Researcher: The target is a DUF7768 domain-containing protein, possibly one domain of it: MGINKYNSEGYYDPTTYEALSNIEKEEKAARRVYRPLVYICSPYAGDVERNVNMARLYSRFAVRNTCIPLAPHLLFPQFMDDGIPAERELVLFMGMVLLTKCEQVWVFGSVISSGMRAEIEKAEKKNIPVRYFTEELEETPCVN

The starting nanobody, numbered sequentially along its chain, is: EVQLVESGGGLVQAGGSLRLSCVASGITLEKHVTAWYRQPPGNERDWVATIALDDIIYADSVKGRFTVSRDNAKNTLYLQMNSLEPEDTATYYCWDNRGDIWGQGTLVTVSS

In silico complex, binder last:
Amino acid sequence: MGINKYNSEGYYDPTTYEALSNIEKEEKAARRVYRPLVYICSPYAGDVERNVNMARLYSRFAVRNTCIPLAPHLLFPQFMDDGIPAERELVLFMGMVLLTKCEQVWVFGSVISSGMRAEIEKAEKKNIPVRYFTEELEETPCVN
Amino acid sequence: EVQLVESGGGLVQAGGSLRLSCVASGITLEKHVTAWYRQPPGNERDWVATIALDDIIYADSVKGRFTVSRDNAKNTLYLQMNSLEPEDTATYYCWDNRGDIWGQGTLVTVSS
């Protein structure tokens, strides 16, 4: 999309040209820093402390790879109680909604919990690319 | 055979510093997710910090006071502990995620 440096009357208009050129530059800069939103699919239940620490590491890995990580299991436990069945059900629903907004799903680890399997199946149904990584942050075709 | 050997523990006054080392054999630490844990006397092990490639995360209780680093040439993981508090008294362990291997631990005692 080109910027016309002449006004509608054919005269050079440097003030208008400069303003429009700055807008185009800002738009290009925004595109150059684009980071796809990726869903972090990893264990939570069981050894919660370890799983949370690993999810933080996976999220930093996504940032380092020019992505915006979305890890609902790092967010929702701060204000939702997994021990209350209605809240657990709502958290699972909200997590699925967030997953459908992501461009990719990144699955970490060799053990796929039932919750992780449901997330993977949702991504596949929605044609959202699924990528697999080991806990050592190495991409793999499939761990199972 | 994979082995992790911690050293550098000892007695230190509150506000002091210690540097722990974990020498690994049988694995290349640079390629592994590794961590420091600690076990206070009579309590369960607590996570301290994890390092993978160039990324490090810390427990909130030690953030800003403890620093993890790795010397790839010596295959050694370090834990620099500054501004030590009596609550930091524990046996410190290094841990390899892939093999689920623990070292024997090194005792740190922080006196008030």

Modeller: Every structure and binding outcome here is computed rather than measured.

Researcher: In the binder's CDR3, Asn97 hydrogen-bonds to the target's Arg50, Glu135 and Glu136. Tell me whether N97Q gains or loses affinity.

Modeller: It loses predicted affinity, and its placement becomes uncertain. Glutamine carries the same amide farther out, which may not suit those hydrogen bonds in this setting. The starting design remains the template.

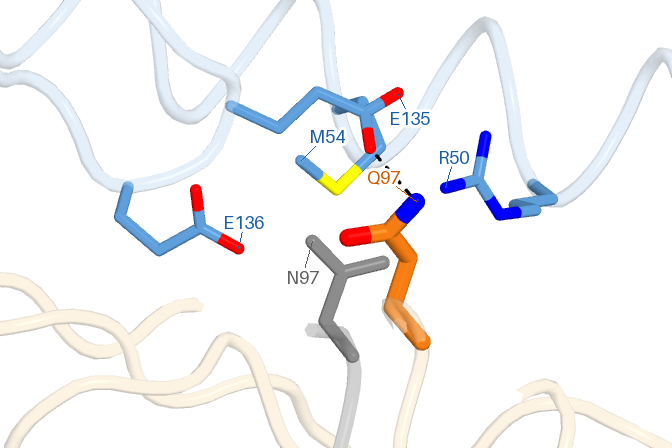
N97Q beside target Arg50, Met54, Glu135 and Glu136, with the old side chain gray, the new one orange and target residues blue. These views use one predicted model apiece and draw its polar contacts as dashes; only those that persist from model to model count as bonds in the text.

Researcher: Asp54, in the binder's CDR2, has no steady contact with the target. Would D54E loosen the grip?

Modeller: No, the predicted grip tightens. Glu54 rests against the target's Arg64, forming a salt bridge and a hydrogen bond involving backbone. The extra methylene probably brings the negative charge within reach. This design becomes the template.

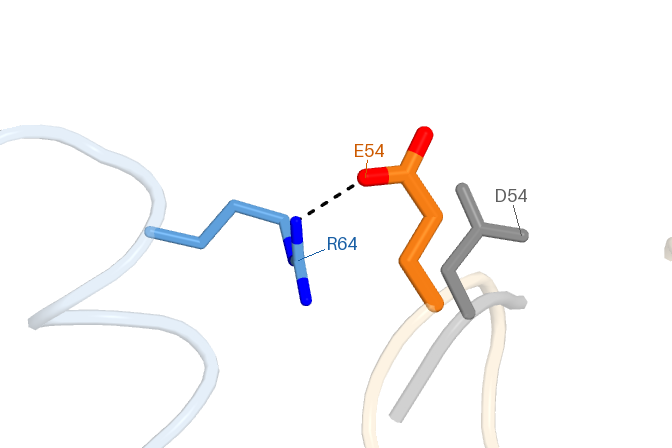
D54E with target Arg64.

Researcher: The binder's Ile57, also in CDR2, lies against the target's Asn53, Arg56, Leu57 and Arg60. Does I57V bind less well than the template?

Modeller: Yes, far less well in the prediction, with no dependable binding position. Valine is only a carbon smaller, but that carbon may be needed to cover this helical surface.

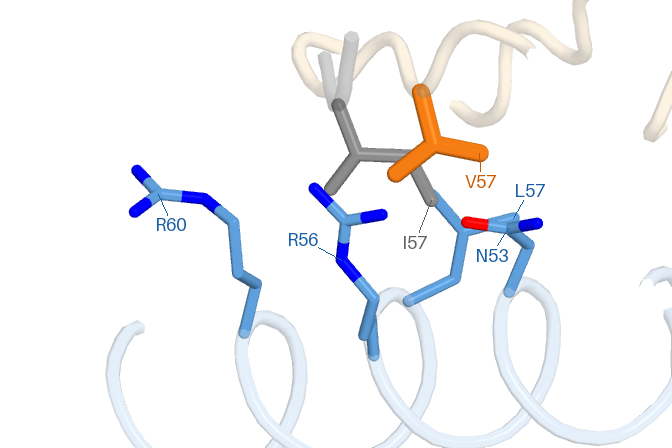
I57V with target Asn53, Arg56, Leu57 and Arg60.

Researcher: With Glu54 in place, the binder's Asn97 hydrogen-bonds to the target's Arg50 and Glu136. Does N97Q gain or lose affinity here?

Modeller: It gains predicted affinity and becomes the template. Gln97 leans on Arg50 and hydrogen-bonds to Glu135, while the binder's Ala52 meets the target's Leu137. The binder also gives up backbone hydrogen bonds between its Val33 and Glu136 and its Glu54 and Arg64, plus the salt bridge from its Asp55 to Arg60. Glu54 may allow a slightly different seating that suits the longer amide, so a substitution's value depends on its background.

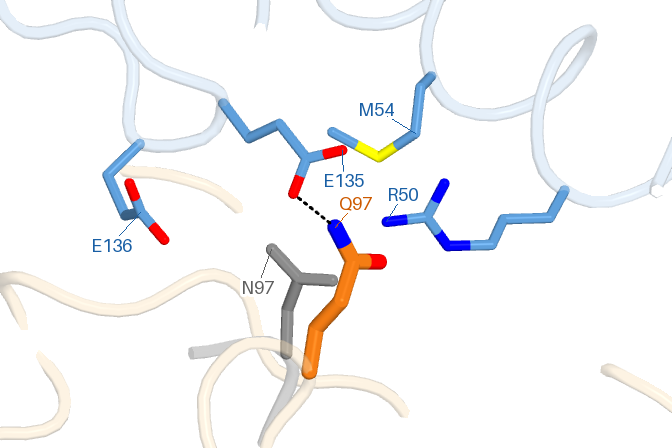
N97Q on the Glu54 template, with target Arg50, Met54, Glu135 and Glu136.

Researcher: The binder's Ile57 now touches the target's Asn53, Arg56 and Leu57. Would I57V lose grip on this template?

Modeller: Yes, the modelled grip loosens greatly. Val57 still meets Arg56 and Leu57 but no longer Asn53, which suggests that it is too short to span the patch.

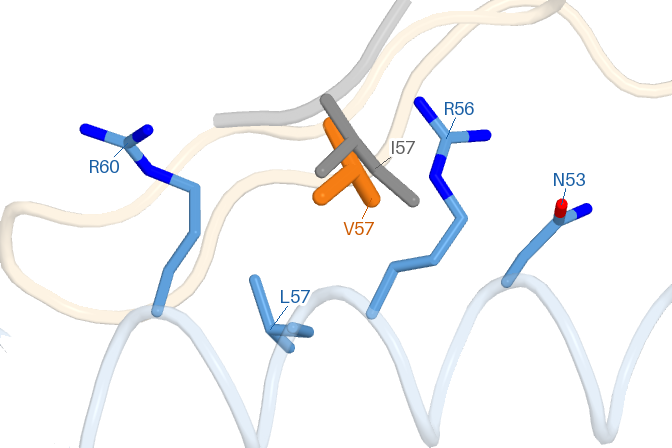
I57V on the Gln97 template, with target Asn53, Arg56, Leu57 and Arg60.

Researcher: The binder's Ala52 nestles against the target's Leu57 and Leu137. Does A52S bind less well?

Modeller: Yes, it is predicted to bind much less well, and its orientation is unresolved. A hydroxyl between leucines would probably shed water without finding a hydrogen-bond partner.

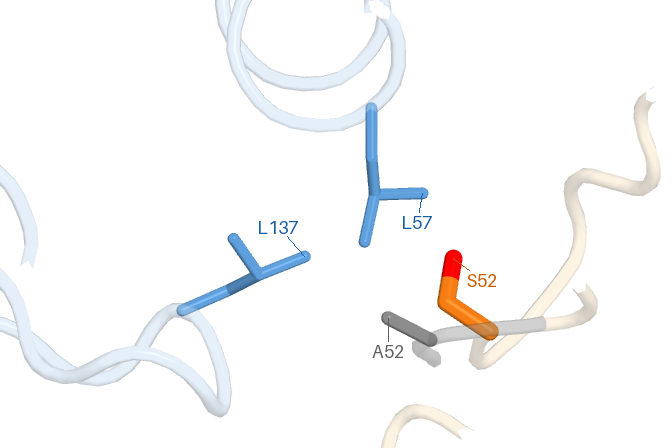
A52S with target Leu57 and Leu137.

Researcher: The binder's Gln97 contacts the target's Arg50 and hydrogen-bonds to Glu135. Tell me which way Q97M moves affinity.

Modeller: Predicted affinity falls sharply, and no reliable complex emerges. Methionine has similar reach but cannot donate a hydrogen bond to Glu135, which likely matters among these charged residues.

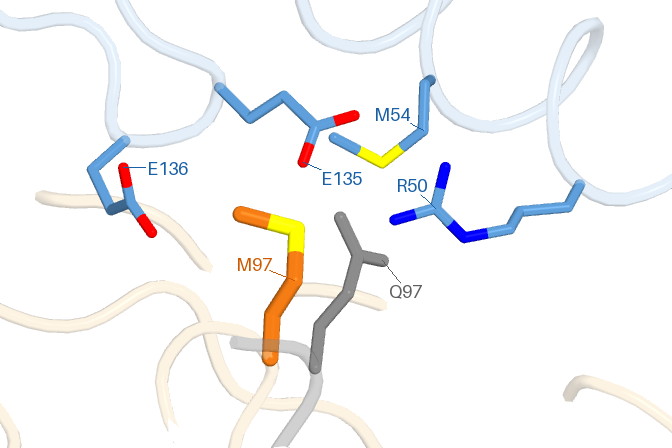
Q97M with target Arg50, Met54, Glu135 and Glu136.

Researcher: Would Q97Y, replacing that same glutamine by the target's Arg50 and Glu135, loosen the grip?

Modeller: Yes, the computed grip is far looser, with the binder's position in doubt. Tyrosine can donate a hydrogen bond, but its rigid ring may be too bulky to put the hydroxyl where the amide sits.

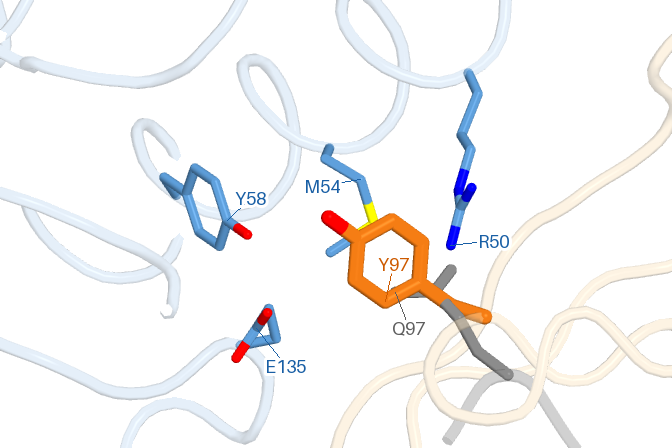
Q97Y with target Arg50, Met54, Tyr58 and Glu135.

Researcher: Does I57Q bind less well, given that the binder's isoleucine covers the target's Asn53, Arg56 and Leu57?

Modeller: Yes, far less well by prediction, and it finds no convincing fit. Glutamine has length, but its polar tip is probably a poor substitute for branched hydrocarbon against Leu57.

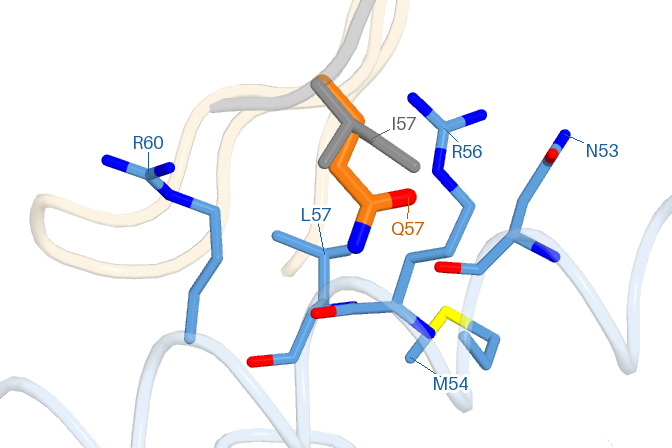
I57Q laid onto the template's pose, with target Asn53, Met54, Arg56, Leu57 and Arg60.

Researcher: Leu53 in the binder's CDR2 touches the target's Leu137. Does L53D gain or lose affinity?

Modeller: It loses predicted affinity. Asp53 forms a salt bridge with the target's Arg64, but the Leu137 contact goes, as does the one between the binder's Gln97 and the target's Arg50. Another charge pair apparently cannot repay the lost packing.

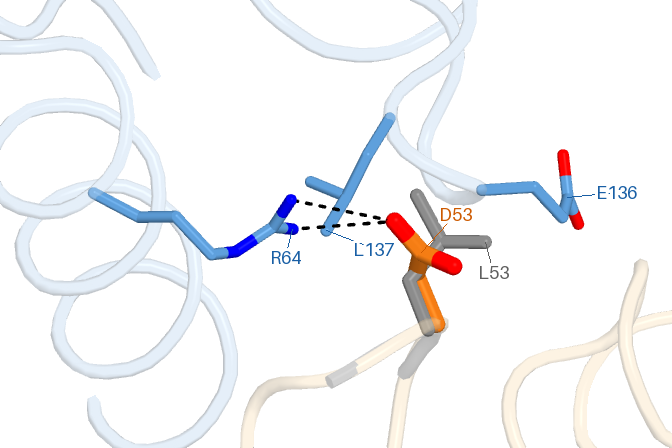
L53D with target Arg64, Glu136 and Leu137.

Researcher: The binder's Glu54 lies along the target's Arg64. If E54W were made, would it lose grip?

Modeller: Yes, a great deal in the prediction, and the docking is uncertain. Tryptophan can stack on arginine, but here its bulk and the loss of negative charge probably outweigh that.

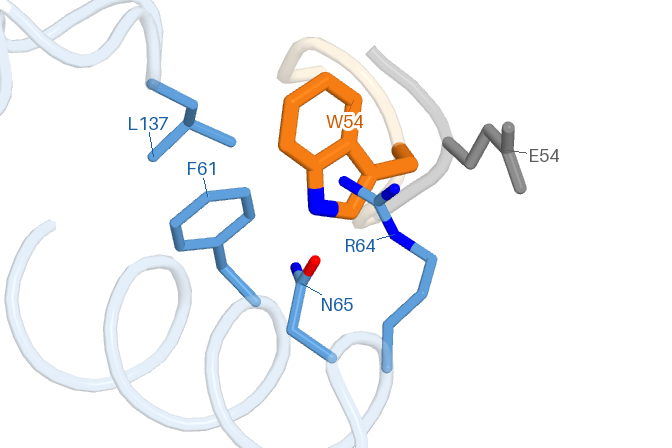
E54W laid onto the template's pose, with target Phe61, Arg64, Asn65 and Leu137.

Researcher: The binder's Thr50, in CDR2, presses against the target's Leu57. Does T50S bind less well?

Modeller: Yes, predicted binding is much weaker, without a settled arrangement. Serine keeps the hydroxyl and drops the methyl, so the methyl is probably what Leu57 needs.

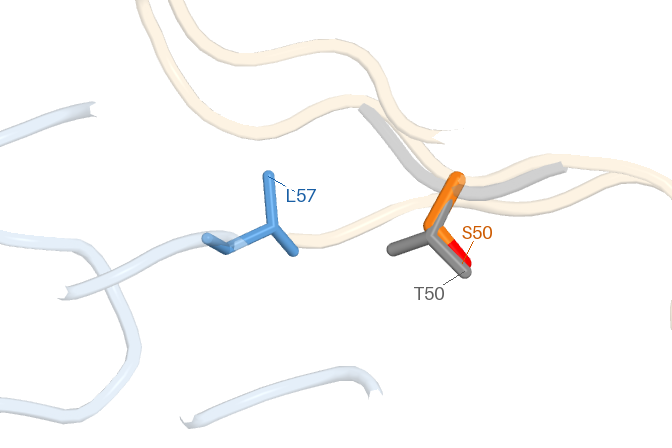
T50S laid onto the template's pose, with target Leu57.

Researcher: Back at the binder's Leu53, next to the target's Leu137, tell me whether L53F gains or loses affinity.

Modeller: It loses much of its predicted affinity and cannot be placed with confidence. Phenylalanine is hydrophobic too, so the likely trouble is fitting a broad, flat ring beside that loop.

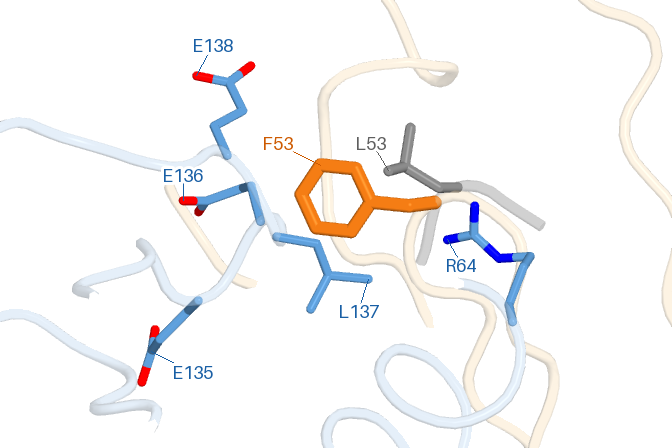
L53F laid onto the template's pose, with target Arg64 and Glu135 through Glu138.

Researcher: Would L53W, at the same contact with the target's Leu137, loosen the grip?

Modeller: Yes, the expected grip is far weaker, again with no trustworthy placement. With aspartate and both aromatics faring worse, this spot seems to prefer a medium aliphatic side chain.

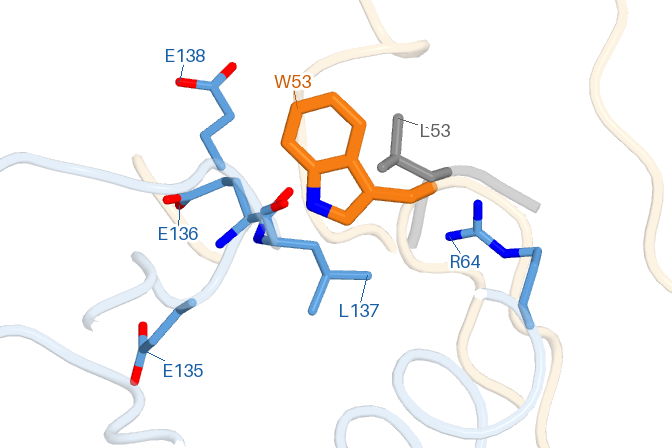
L53W laid onto the template's pose, with target Arg64 and Glu135 through Glu138.

Researcher: His32, in the binder's CDR1, only grazes the target's Glu136. Does H32R bind less well than the template?

Modeller: No, it is predicted to bind far better, and it becomes the template. Arg32 also just brushes Glu136, while the binder's Ile57 regains contact with the target's Arg60. These contacts hardly explain so large a gain, though positive charge near the acidic loop may help.

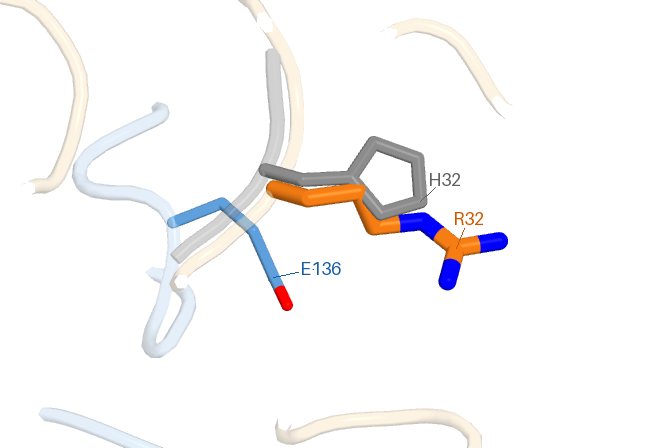
H32R with target Glu136.

Researcher: The neighbouring binder residue, Lys31, lightly touches the target's Glu136 and Glu138. Does K31G gain or lose affinity?

Modeller: It loses predicted affinity by a wide margin. Gly31 keeps only a faint contact with Glu136. So small a contact change says little, but glycine removes a positive charge near the glutamates and may make CDR1 floppier.

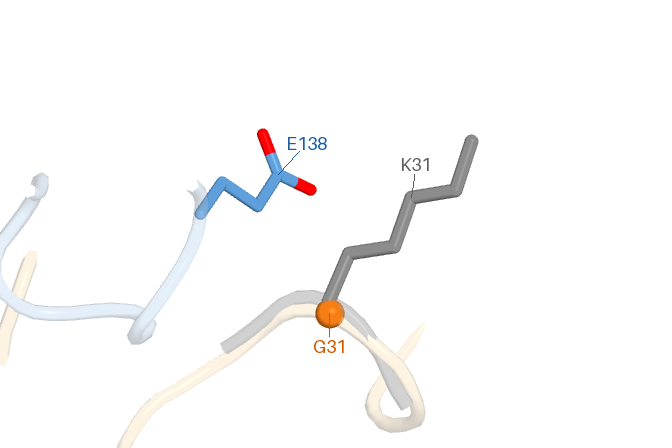
K31G with target Glu138.

Researcher: The binder's Asp55 sits against the target's Leu57, Arg60, Phe61 and Arg64, with a salt bridge to Arg64. Would D55Q lose grip?

Modeller: Yes, the modelled grip weakens severely, leaving no clear binding mode. A neutral amide cannot form the salt bridge, and the longer side chain may crowd this site.

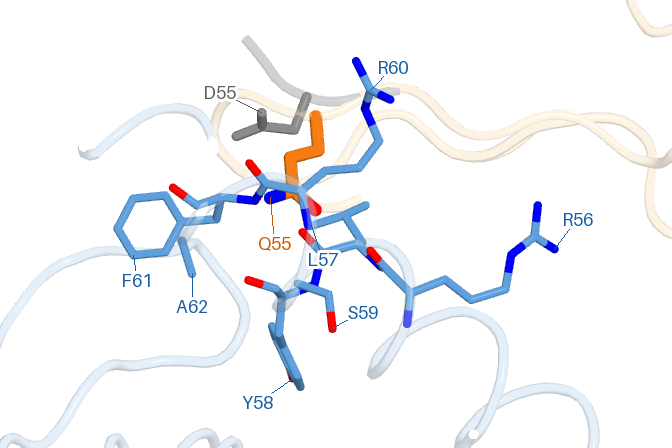
D55Q laid onto the template's pose, with target Arg56 through Ala62.

Researcher: In this template the binder's Ile57 spans the target's Asn53, Arg56, Leu57 and Arg60. Does I57S bind less well?

Modeller: Yes, much less well as computed, and its position is unreliable. Serine is small and polar, so with valine and glutamine it suggests that both size and hydrophobicity matter here.

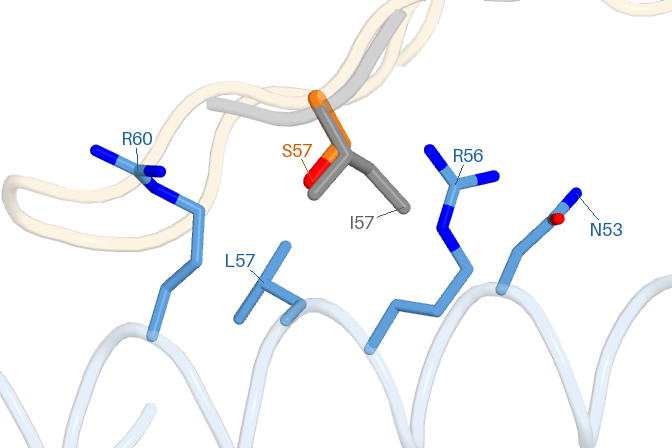
I57S laid onto the template's pose, with target Asn53, Arg56, Leu57 and Arg60.

Researcher: Which design is best overall?

Modeller: The one carrying D54E, N97Q and H32R, which has a confidently modelled interface and is predicted to bind far better than the start: EVQLVESGGGLVQAGGSLRLSCVASGITLEKRVTAWYRQPPGNERDWVATIALEDIIYADSVKGRFTVSRDNAKNTLYLQMNSLEPEDTATYYCWDQRGDIWGQGTLVTVSS

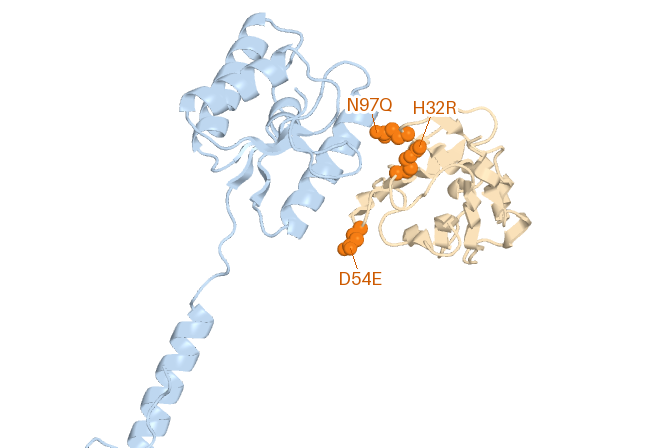
The final complex, with the target pale blue, the binder pale orange and side chains that differ from the start as orange spheres.

Researcher: What does this target want from a binder?

Modeller: The predictions favor a closely fitted, largely nonpolar CDR2 surface over the target's Leu57 and Leu137. On the binder, that means threonine with its methyl at 50, alanine at 52, leucine at 53 and isoleucine at 57.

Around that patch they favor complementary charge and hydrogen bonding. The binder's Glu54 and Asp55 pair with the target's Arg64. Facing the target's acidic loop, the binder's Gln97 hydrogen-bonds to Glu135, though it is favored only with Glu54 present, and its Arg98 forms a salt bridge with Glu136. Lys31 and Arg32 are preferred nearby despite their faint contacts.

They disfavor trimming the nonpolar side chains or making them polar, neutralising the acids by Arg64, placing glycine at binder position 31 or methionine at 97, and putting aromatic rings at 53, 54 or 97.